The binder covers a helical patch on the ribonuclease VapC from Brevundimonas, where exposed hydrophobic side chains lie among acidic and basic ones. The structures and binding outcomes described here all come from computation, with no experiment behind them.

Target sequence: MIVIDASIMLAWLLPDEDSEAAEPVIVLARTAGAVAPAVFPLEVANAMRTNILRRRIDNAYRDKAISQFERVGVARDLEAFEPEVLAETIRLSDLHGLTIYDAAYLELARRIDCPIGSFDTDLRKAAQAENVPVYPQ

Starting binder, a 77-residue minibinder: SNAFAKYFKEGFVELAEGYISALYDIIADDEDDLDNVVQRFLRYLEANKDAYGVDVDKLKDAFKKEGAKGFYKAMRQ

The predicted pose of the binder on its target:
């Protein structure tokens, strides 16, 4: 089981200099199972829209990328709405200077006791401080 | 050590088959994609050359000669 964020998924799905580094993490997500906060698929979809507007990809590319995204099979965190989860997410946000969205990934990884896949520098540093393993290394 | 090695307790052949199968399941649209997937796995091995105690150059040479078929022959010998 691994928590993966949008930075890993988008680096793999889009033309990106980090695509090769993301791919083993995507393979791990498929083989070991992956989970993410409920906002994750919206972050991916929004990035696809932004890249179309910036003319980096077209609709055909996005449709293929979404198909591959669905084949990875990232599960949704169904406990994210619990008051205890929100309180811990806010605590981690305050403690590490994270956005609420980044703190949600860290909270999830801690609650289910699994590593995080991310390229986000702030999230990676906070995960290391919380003794959450980070991929890629 | 890398993330993938920690999640596969079996030998190199089982890790390679698992990696290739997972990537194939995600990206393949037709039967010709297996060579592409094996090539991507070989790039992963090149970046992690010492992690598995295998001769990556031998596997690359076999792939160059006979594609995925050559790779699988060399991997299992």
């Amino acid at each position: 089981m691994i928590v993966i964020d949008a930075s890993i998924m988008l680096a793999w799905l889009l033309p990106d200099e980090d695509s090769e580094a993301a791919e083993p993490v995507i393979v791990l997500a498929r083989t070991a199972g992956a989970v993410a906060p409920a906002v994750f698929p919206l972050e991916v979809a929004n990035a696809m829209r932004t890249n179309i507007l910036r003319r980096r990809i077209d609709n055909a590319y996005r449709d293929k990328a979404i198909s591959q995204f669905e084949r990875v099979g990232v599960a949704r965190d169904l406990e994210a709405f619990e008051p205890e989860v929100l309180a811990e997410t806010i605590r981690l946000s305050d403690l590490h200077g994270l956005t609420i969205y980044d703190a949600a990934y860290l909270e999830l990884a801690r609650r289910i006791d699994c590593p995080i896949g991310s390229f986000d520098t702030d999230l990676r540093k906070a995960a290391q401080a919380e003794n959450v393993p980070v991929y890629p290394q | 050590s890398n993330a993938f090695a920690k999640y596969f307790k079996e030998g190199f052949v089982e890790l390679a088959e698992g990696y290739i199968s997972a990537l194939y399941d995600i990206i393949a649209d037709d039967e010709d994609d297996l060579d592409n997937v094996v090539q991507r796995f070989l790039r992963y091995l090149e970046a992690n050359k010492d992690a598995y105690g295998v001769d990556v150059d031998k596997l690359k040479d076999a792939f160059k000669k006979e594609g995925a078929k050559g790779f699988y022959k060399a991997m299992r010998q």

The binder's first helix lies across the target's W12, P24, V27 and V72, with the target's E23, R30 and R71 offering charged partners. Each step makes several substitutions together and is compared with the baseline, the best design so far.

## Step 1

In the binder's opening loop, F4 rests on the target's V27 and L28, and F8 on T31. G18, in the first helix, grazes T31. What is the predicted effect of F4P/F8Y/G18S on binding?

None. The design fares about the same, so the baseline stays. Both loop positions lose their contacts, binder A3 leaves the target's Y135, and S18 still only grazes T31. These loop contacts appear dispensable.

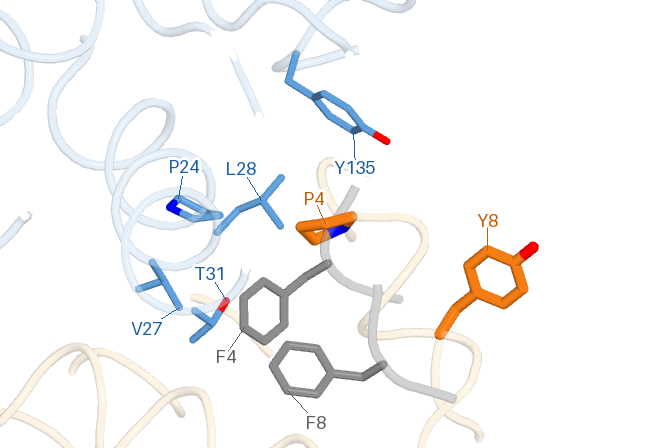
F4P and F8Y near the target's V27, L28 and T31, with old side chains in gray, new ones in orange and target residues in blue. In every panel, a dashed line is a polar contact in that particular model; the text counts only contacts that most of the models share.

## Step 2

Binder F8 touches the target's T31, while in the first helix Y19 covers P24 and V27, and I27 meets W12. Would F8H/Y19I/I27Q be expected to lose grip?

Yes, its predicted grip loosens greatly, and no reliable bound arrangement emerges. Since F8 could be replaced before, the likelier costs are losing Y19's broad ring and putting a polar amide against the target's tryptophan.

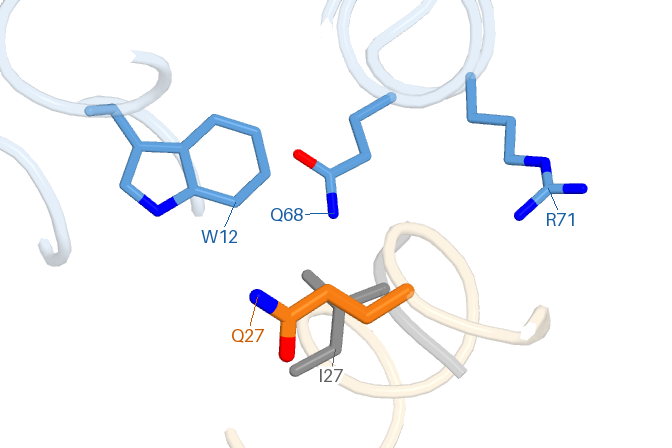
I27Q beside the target's W12, Q68 and R71.

## Step 3

Binder Y7, in the opening loop, touches the target's L28 and A32. In the first helix, A22 meets R30, and I26 nestles among W12, R30, Q68, R71 and V72. Would Y7L/A22Y/I26L hurt the modelled grip?

Yes, severely. L7 loses contact, Y22 reaches the target's R30 and T31, and L26 keeps most neighbors but not Q68. Binder D25 loses its salt bridge to R30, and binder A28 its backbone hydrogen bond to R71. The bulky tyrosine or the differently branched leucine may unseat the helix.

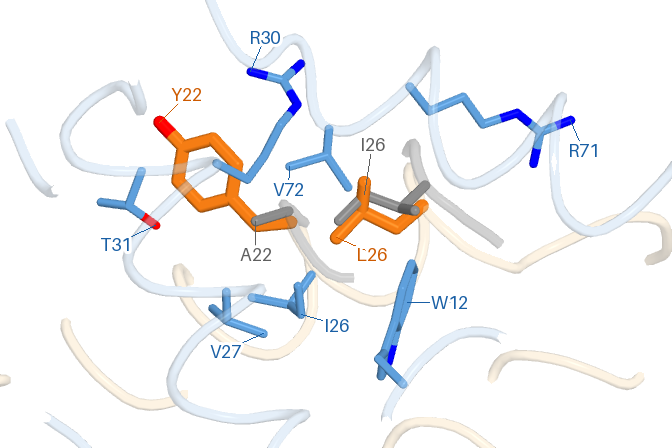
I26L and A22Y among the target's W12, V27, R30, T31, R71 and V72.

## Step 4

Binder F4 and F8 touch the target's V27, L28 and T31, and R40, in the second helix, forms a salt bridge with E23. Should we worry about F4V/F8S/R40N?

Yes, binding is predicted to worsen. The opening loop loses several contacts. N40 and binder Y19 both hydrogen-bond to the target's E23, but neutral partners may not make up for arginine's charge.

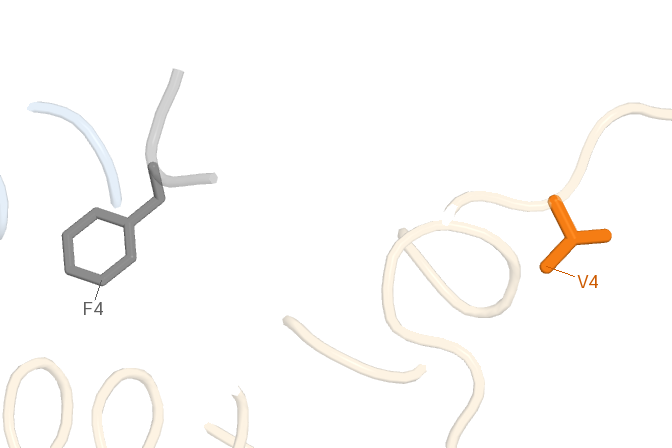
F4V, with the old binder laid onto the new pose and no target residue close enough to draw.

## Step 5

Binder A3, in the opening loop, touches the target's Y135, Y19 covers P24 and V27, and I27 meets W12. Is A3G/Y19Q/I27Q predicted to bind less well than the baseline?

Yes, far less well, with no trustworthy placement on the target. As in step 2, positions 19 and 27 change together, so a loss of hydrophobic cover is plausible but cannot be assigned to either.

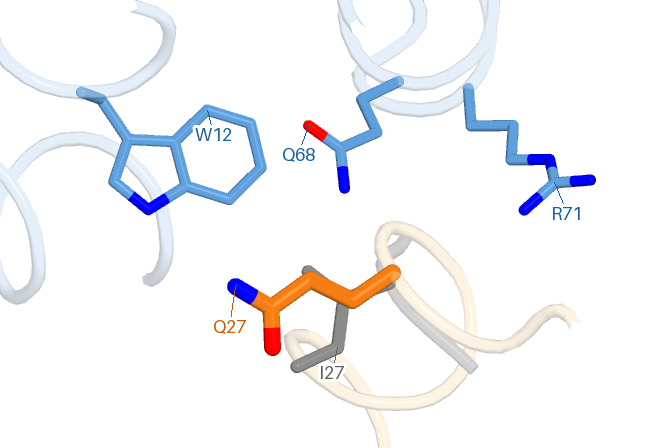
I27Q with the target's W12, Q68 and R71.

## Step 6

Binder K6, in the opening loop, has no lasting partner. D25, in the first helix, pairs with the target's R30, and R40 with E23. What verdict sums up the computed effect of K6E/D25T/R40N?

Decline. E6 gains a hydrogen bond to the target's Q137 and N40 forms one to E23, but T25 only brushes R30 and R71, and binder A28 loses its bond to R71. Extra contacts from the opening loop apparently cannot offset the broken salt bridges.

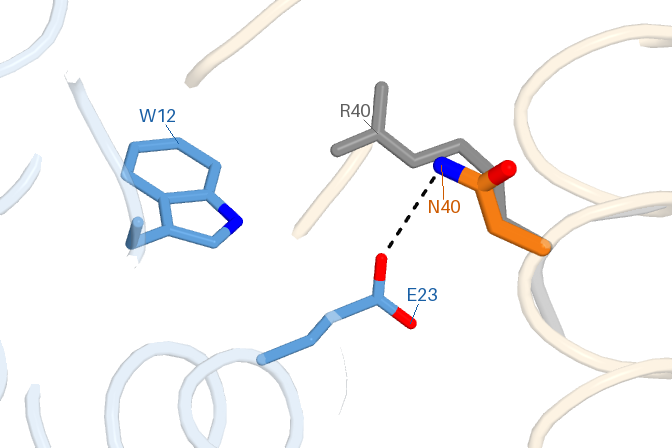
R40N near the target's W12 and E23.

## Step 7

Binder G18 grazes the target's T31, while E46 and E66, in the second and third helices, make no lasting contact. If G18A/E46N/E66L were made, would the modelled grip loosen?

No, it is predicted to tighten, and all three substitutions enter the new baseline. The contacts do not explain why: A18 still only grazes T31, N46 and L66 stay off the target, and binder A3 and F4 lose their partners. Alanine may steady the helix better than glycine, or removing two acids may help, but neither is tested alone.

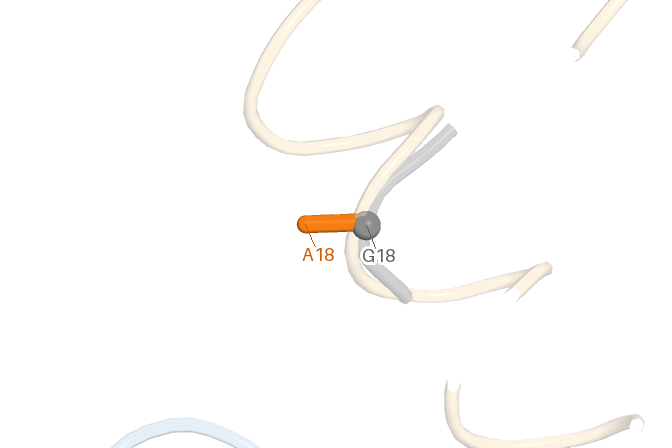
G18A, with no target residue near enough to show.

## Step 8

Binder D25 pairs with the target's R30, and D29, in the loop after the first helix, with R71. Y44, in the second helix, leans on P24. Would D25I/D29W/Y44K harm predicted binding?

Yes, greatly, and the binder finds no dependable position. Hydrophobic side chains cannot balance the two target arginines, and lysine is probably a poorer cover for proline than an aromatic ring.

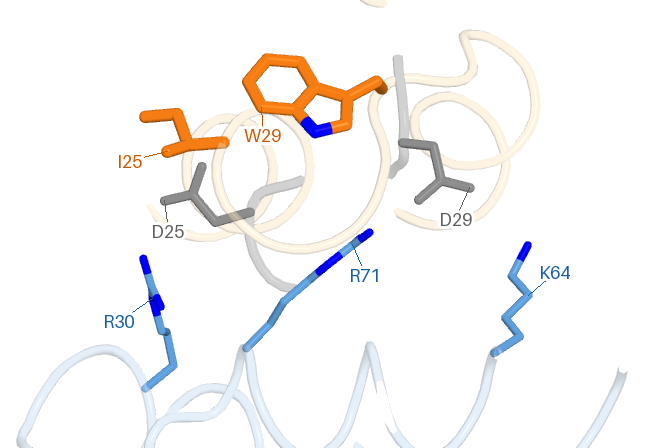
D25I and D29W near the target's R30, K64 and R71, with the variant laid onto the earlier pose.

## Step 9

Binder Y19 covers the target's P24 and V27, I26 sits among W12, R30, R71 and V72, and R40 pairs with E23. Might Y19M/I26K/R40K wreck binding?

Yes, it is predicted to worsen sharply, leaving no credible complex. K40 keeps its charge, so a likelier culprit is K26, which would put a positive charge in a hydrophobic hollow flanked by arginines. Losing Y19's ring may also count.

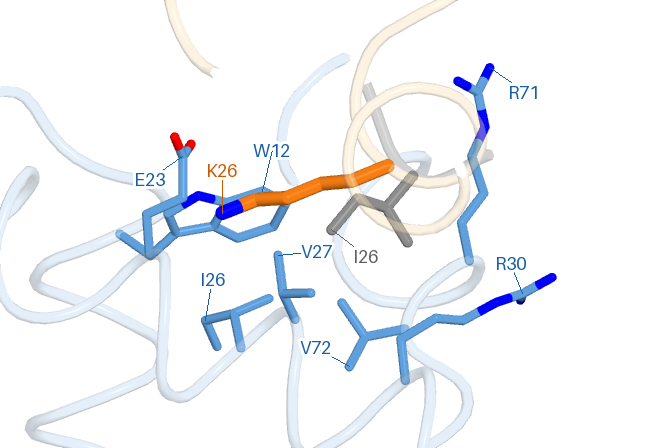
I26K amid the target's W12, R30, R71 and V72, with the variant laid onto the earlier pose.

## Step 10

In the binder's first helix, A22 touches the target's R30 and L23 lies against E23. R43, in the second, pairs with E20. Does A22M/L23Q/R43H bind less well than the baseline in the model?

Yes, much less well, and its placement is uncertain. Methionine may crowd position 22, glutamine makes the helix face more polar, and mostly neutral histidine is a weak partner for glutamate.

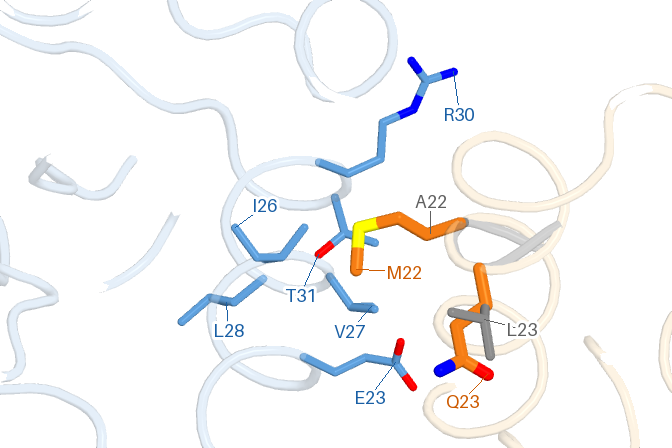
A22M and L23Q near the target's E23, V27 and R30, with the variant laid onto the earlier pose.

## Step 11

Binder L23 and R40 both meet the target's E23, and D29 pairs with R71. What is predicted for L23K/D29S/R40K?

Decline. It is a steep one, with no convincing bound model. Although two lysines could in principle suit the target's E23, losing a hydrophobic leucine and the acid facing R71 probably matters more.

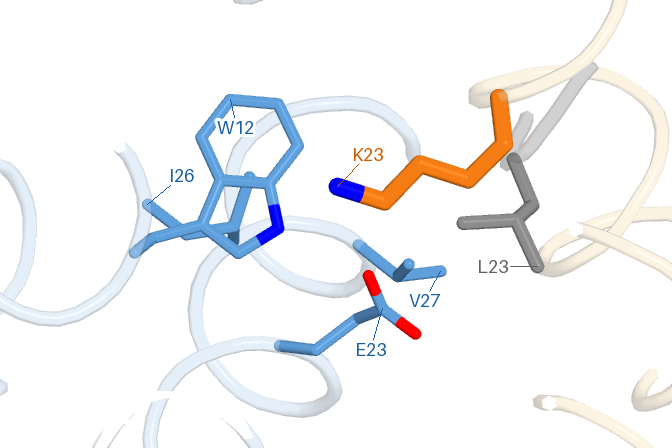
L23K near the target's W12, E23 and V27, with the variant laid onto the earlier pose.

## Step 12

Binder L23 touches the target's E23, I26 fills the hollow by W12 and V72, and I27 also meets W12. Would L23M/I26Y/I27K be expected to lose its hold?

Yes, the computed hold is far weaker, with no settled position. Tyrosine may be too large for the hollow, and lysine brings charge where isoleucine offered a compact nonpolar surface.

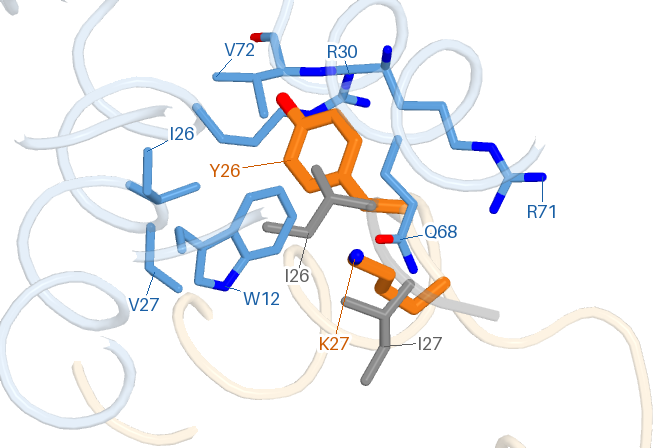
I26Y and I27K near the target's W12, R30, R71 and V72, with the variant laid onto the earlier pose.

## Step 13

Binder Y19 covers the target's P24 and V27, while D25 and D29 pair with R30 and R71. Would Y19F/D25L/D29R hurt the predicted grip?

Yes, badly, and no reliable complex results. Phenylalanine keeps the ring, so suspicion falls mainly on the lost acids, especially as R29 would face another arginine.

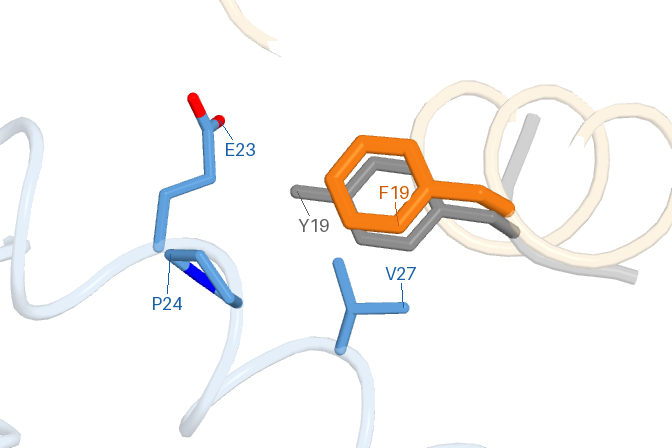
Y19F by the target's E23, P24 and V27.

## Step 14

Binder A22 touches the target's R30, D29 pairs with R71, and R43 with E20. Is A22F/D29N/R43V cause for concern?

Yes, predicted binding falls a long way, and the pose is doubtful. Two charge pairs are removed, and position 22 again takes a large side chain where there may be little room.

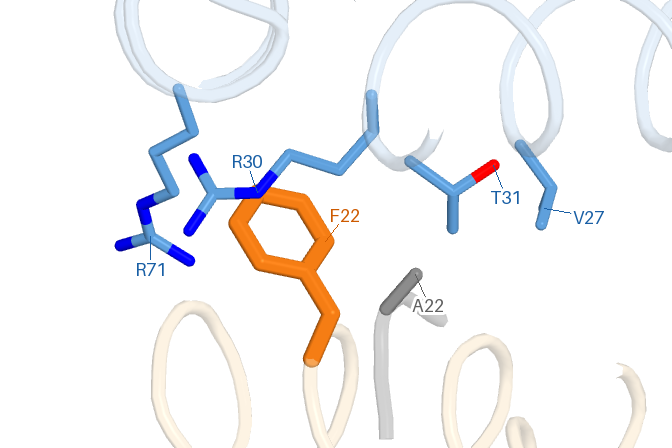
A22F near the target's V27, R30, T31 and R71, with the variant laid onto the earlier pose.

## Step 15

Binder L23 and R40 meet the target's E23, and I26 occupies the hollow by W12. Should L23W/I26L/R40Q be expected to bind less well than the baseline?

Yes, far less well, with no dependable docking. Tryptophan may overfill position 23, and glutamine gives up the charge facing the target's E23. I26L again accompanies a large drop, though never on its own.

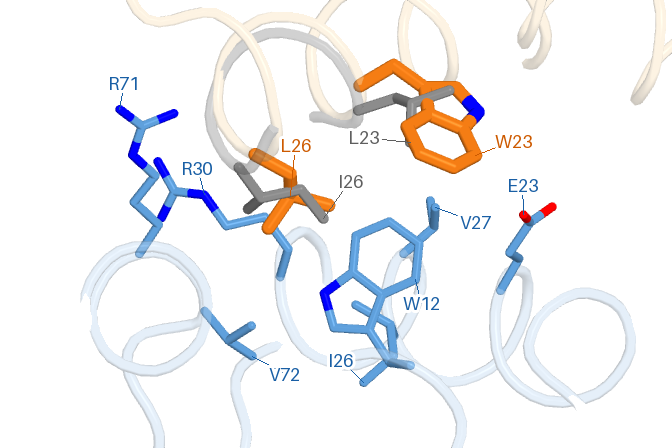
I26L and L23W near the target's W12, E23, V27 and V72, with the variant laid onto the earlier pose.

## Step 16

Binder K6 has no lasting partner, D25 pairs with the target's R30, and A28, just past the first helix, hydrogen-bonds to R71 through its backbone. Which word describes the modelled effect of K6P/D25E/A28V?

Improvement. All three substitutions join the baseline. E25 keeps the salt bridge and also lies along the target's R30, while P6 makes no lasting contact and V28 only brushes R71. Binder Y19 gains a hydrogen bond to the target's E23, and A22 reaches V27. The longer acid may let the helix seat better, though the credit cannot be separated.

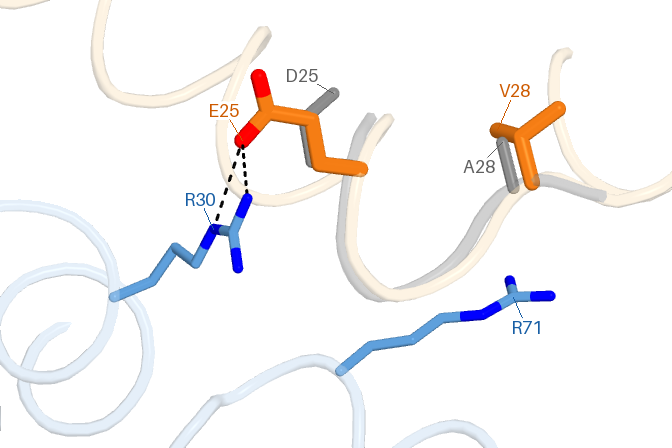
D25E and A28V beside the target's R30 and R71.

## Step 17

Binder Y19 bonds to the target's E23 and covers P24 and V27, L23 touches E23 and V27, and D33, in the second helix, pairs with K64. Would Y19V/L23F/D33N be predicted to lose grip?

Yes, by a wide margin, with no credible bound arrangement. Valine lacks tyrosine's reach and hydroxyl, phenylalanine may crowd the interface, and asparagine cannot form the salt bridge.

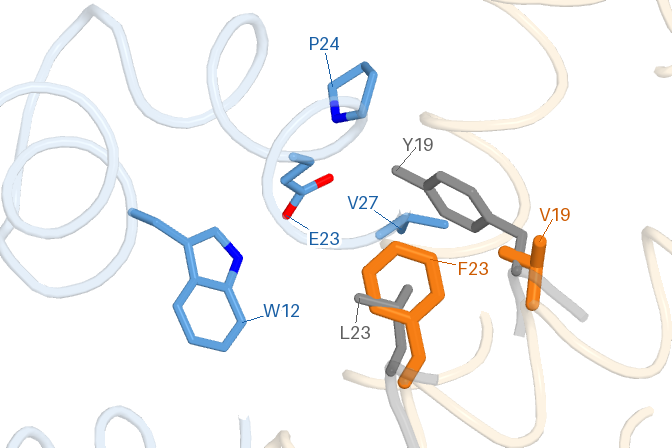
Y19V and L23F near the target's W12, E23, P24 and V27.

## What the target wants

The best design is the step 16 baseline, K6P/G18A/D25E/A28V/E46N/E66L relative to the start. It is predicted to bind far better than the starting binder, with a confidently modelled interface.

Final sequence: SNAFAPYFKEGFVELAEAYISALYEIIVDDEDDLDNVVQRFLRYLNANKDAYGVDVDKLKDAFKKLGAKGFYKAMRQ

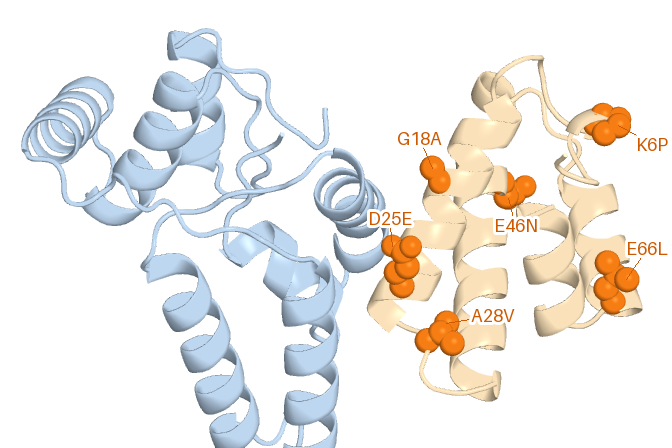
The final complex, with the target pale blue, the binder pale orange and side chains that differ from the start as orange spheres.

The predictions favor a closely fitted hydrophobic face on the binder's first helix. I26 fills the hollow among the target's W12, R30, Q68, R71 and V72, with I27 also against W12. A small A22 and a medium-sized L23 meet the target's V27. Tyrosines at binder positions 19 and 44 cover its P24, and Y19 also hydrogen-bonds to its E23.

Around that face they favor complementary charges: glutamate at binder position 25 for the target's R30, aspartate at 29 for R71 and K64, aspartate at 33 for K64, and arginine at 40 for E23. Contacts from the opening loop seem optional.

The predictions argue against bulk at binder position 22, polar or oversized side chains at 23 and 26, polar ones at 27, replacing Y19 or R40, and removing the acids. Because substitutions always come in groups, each of these preferences remains an inference.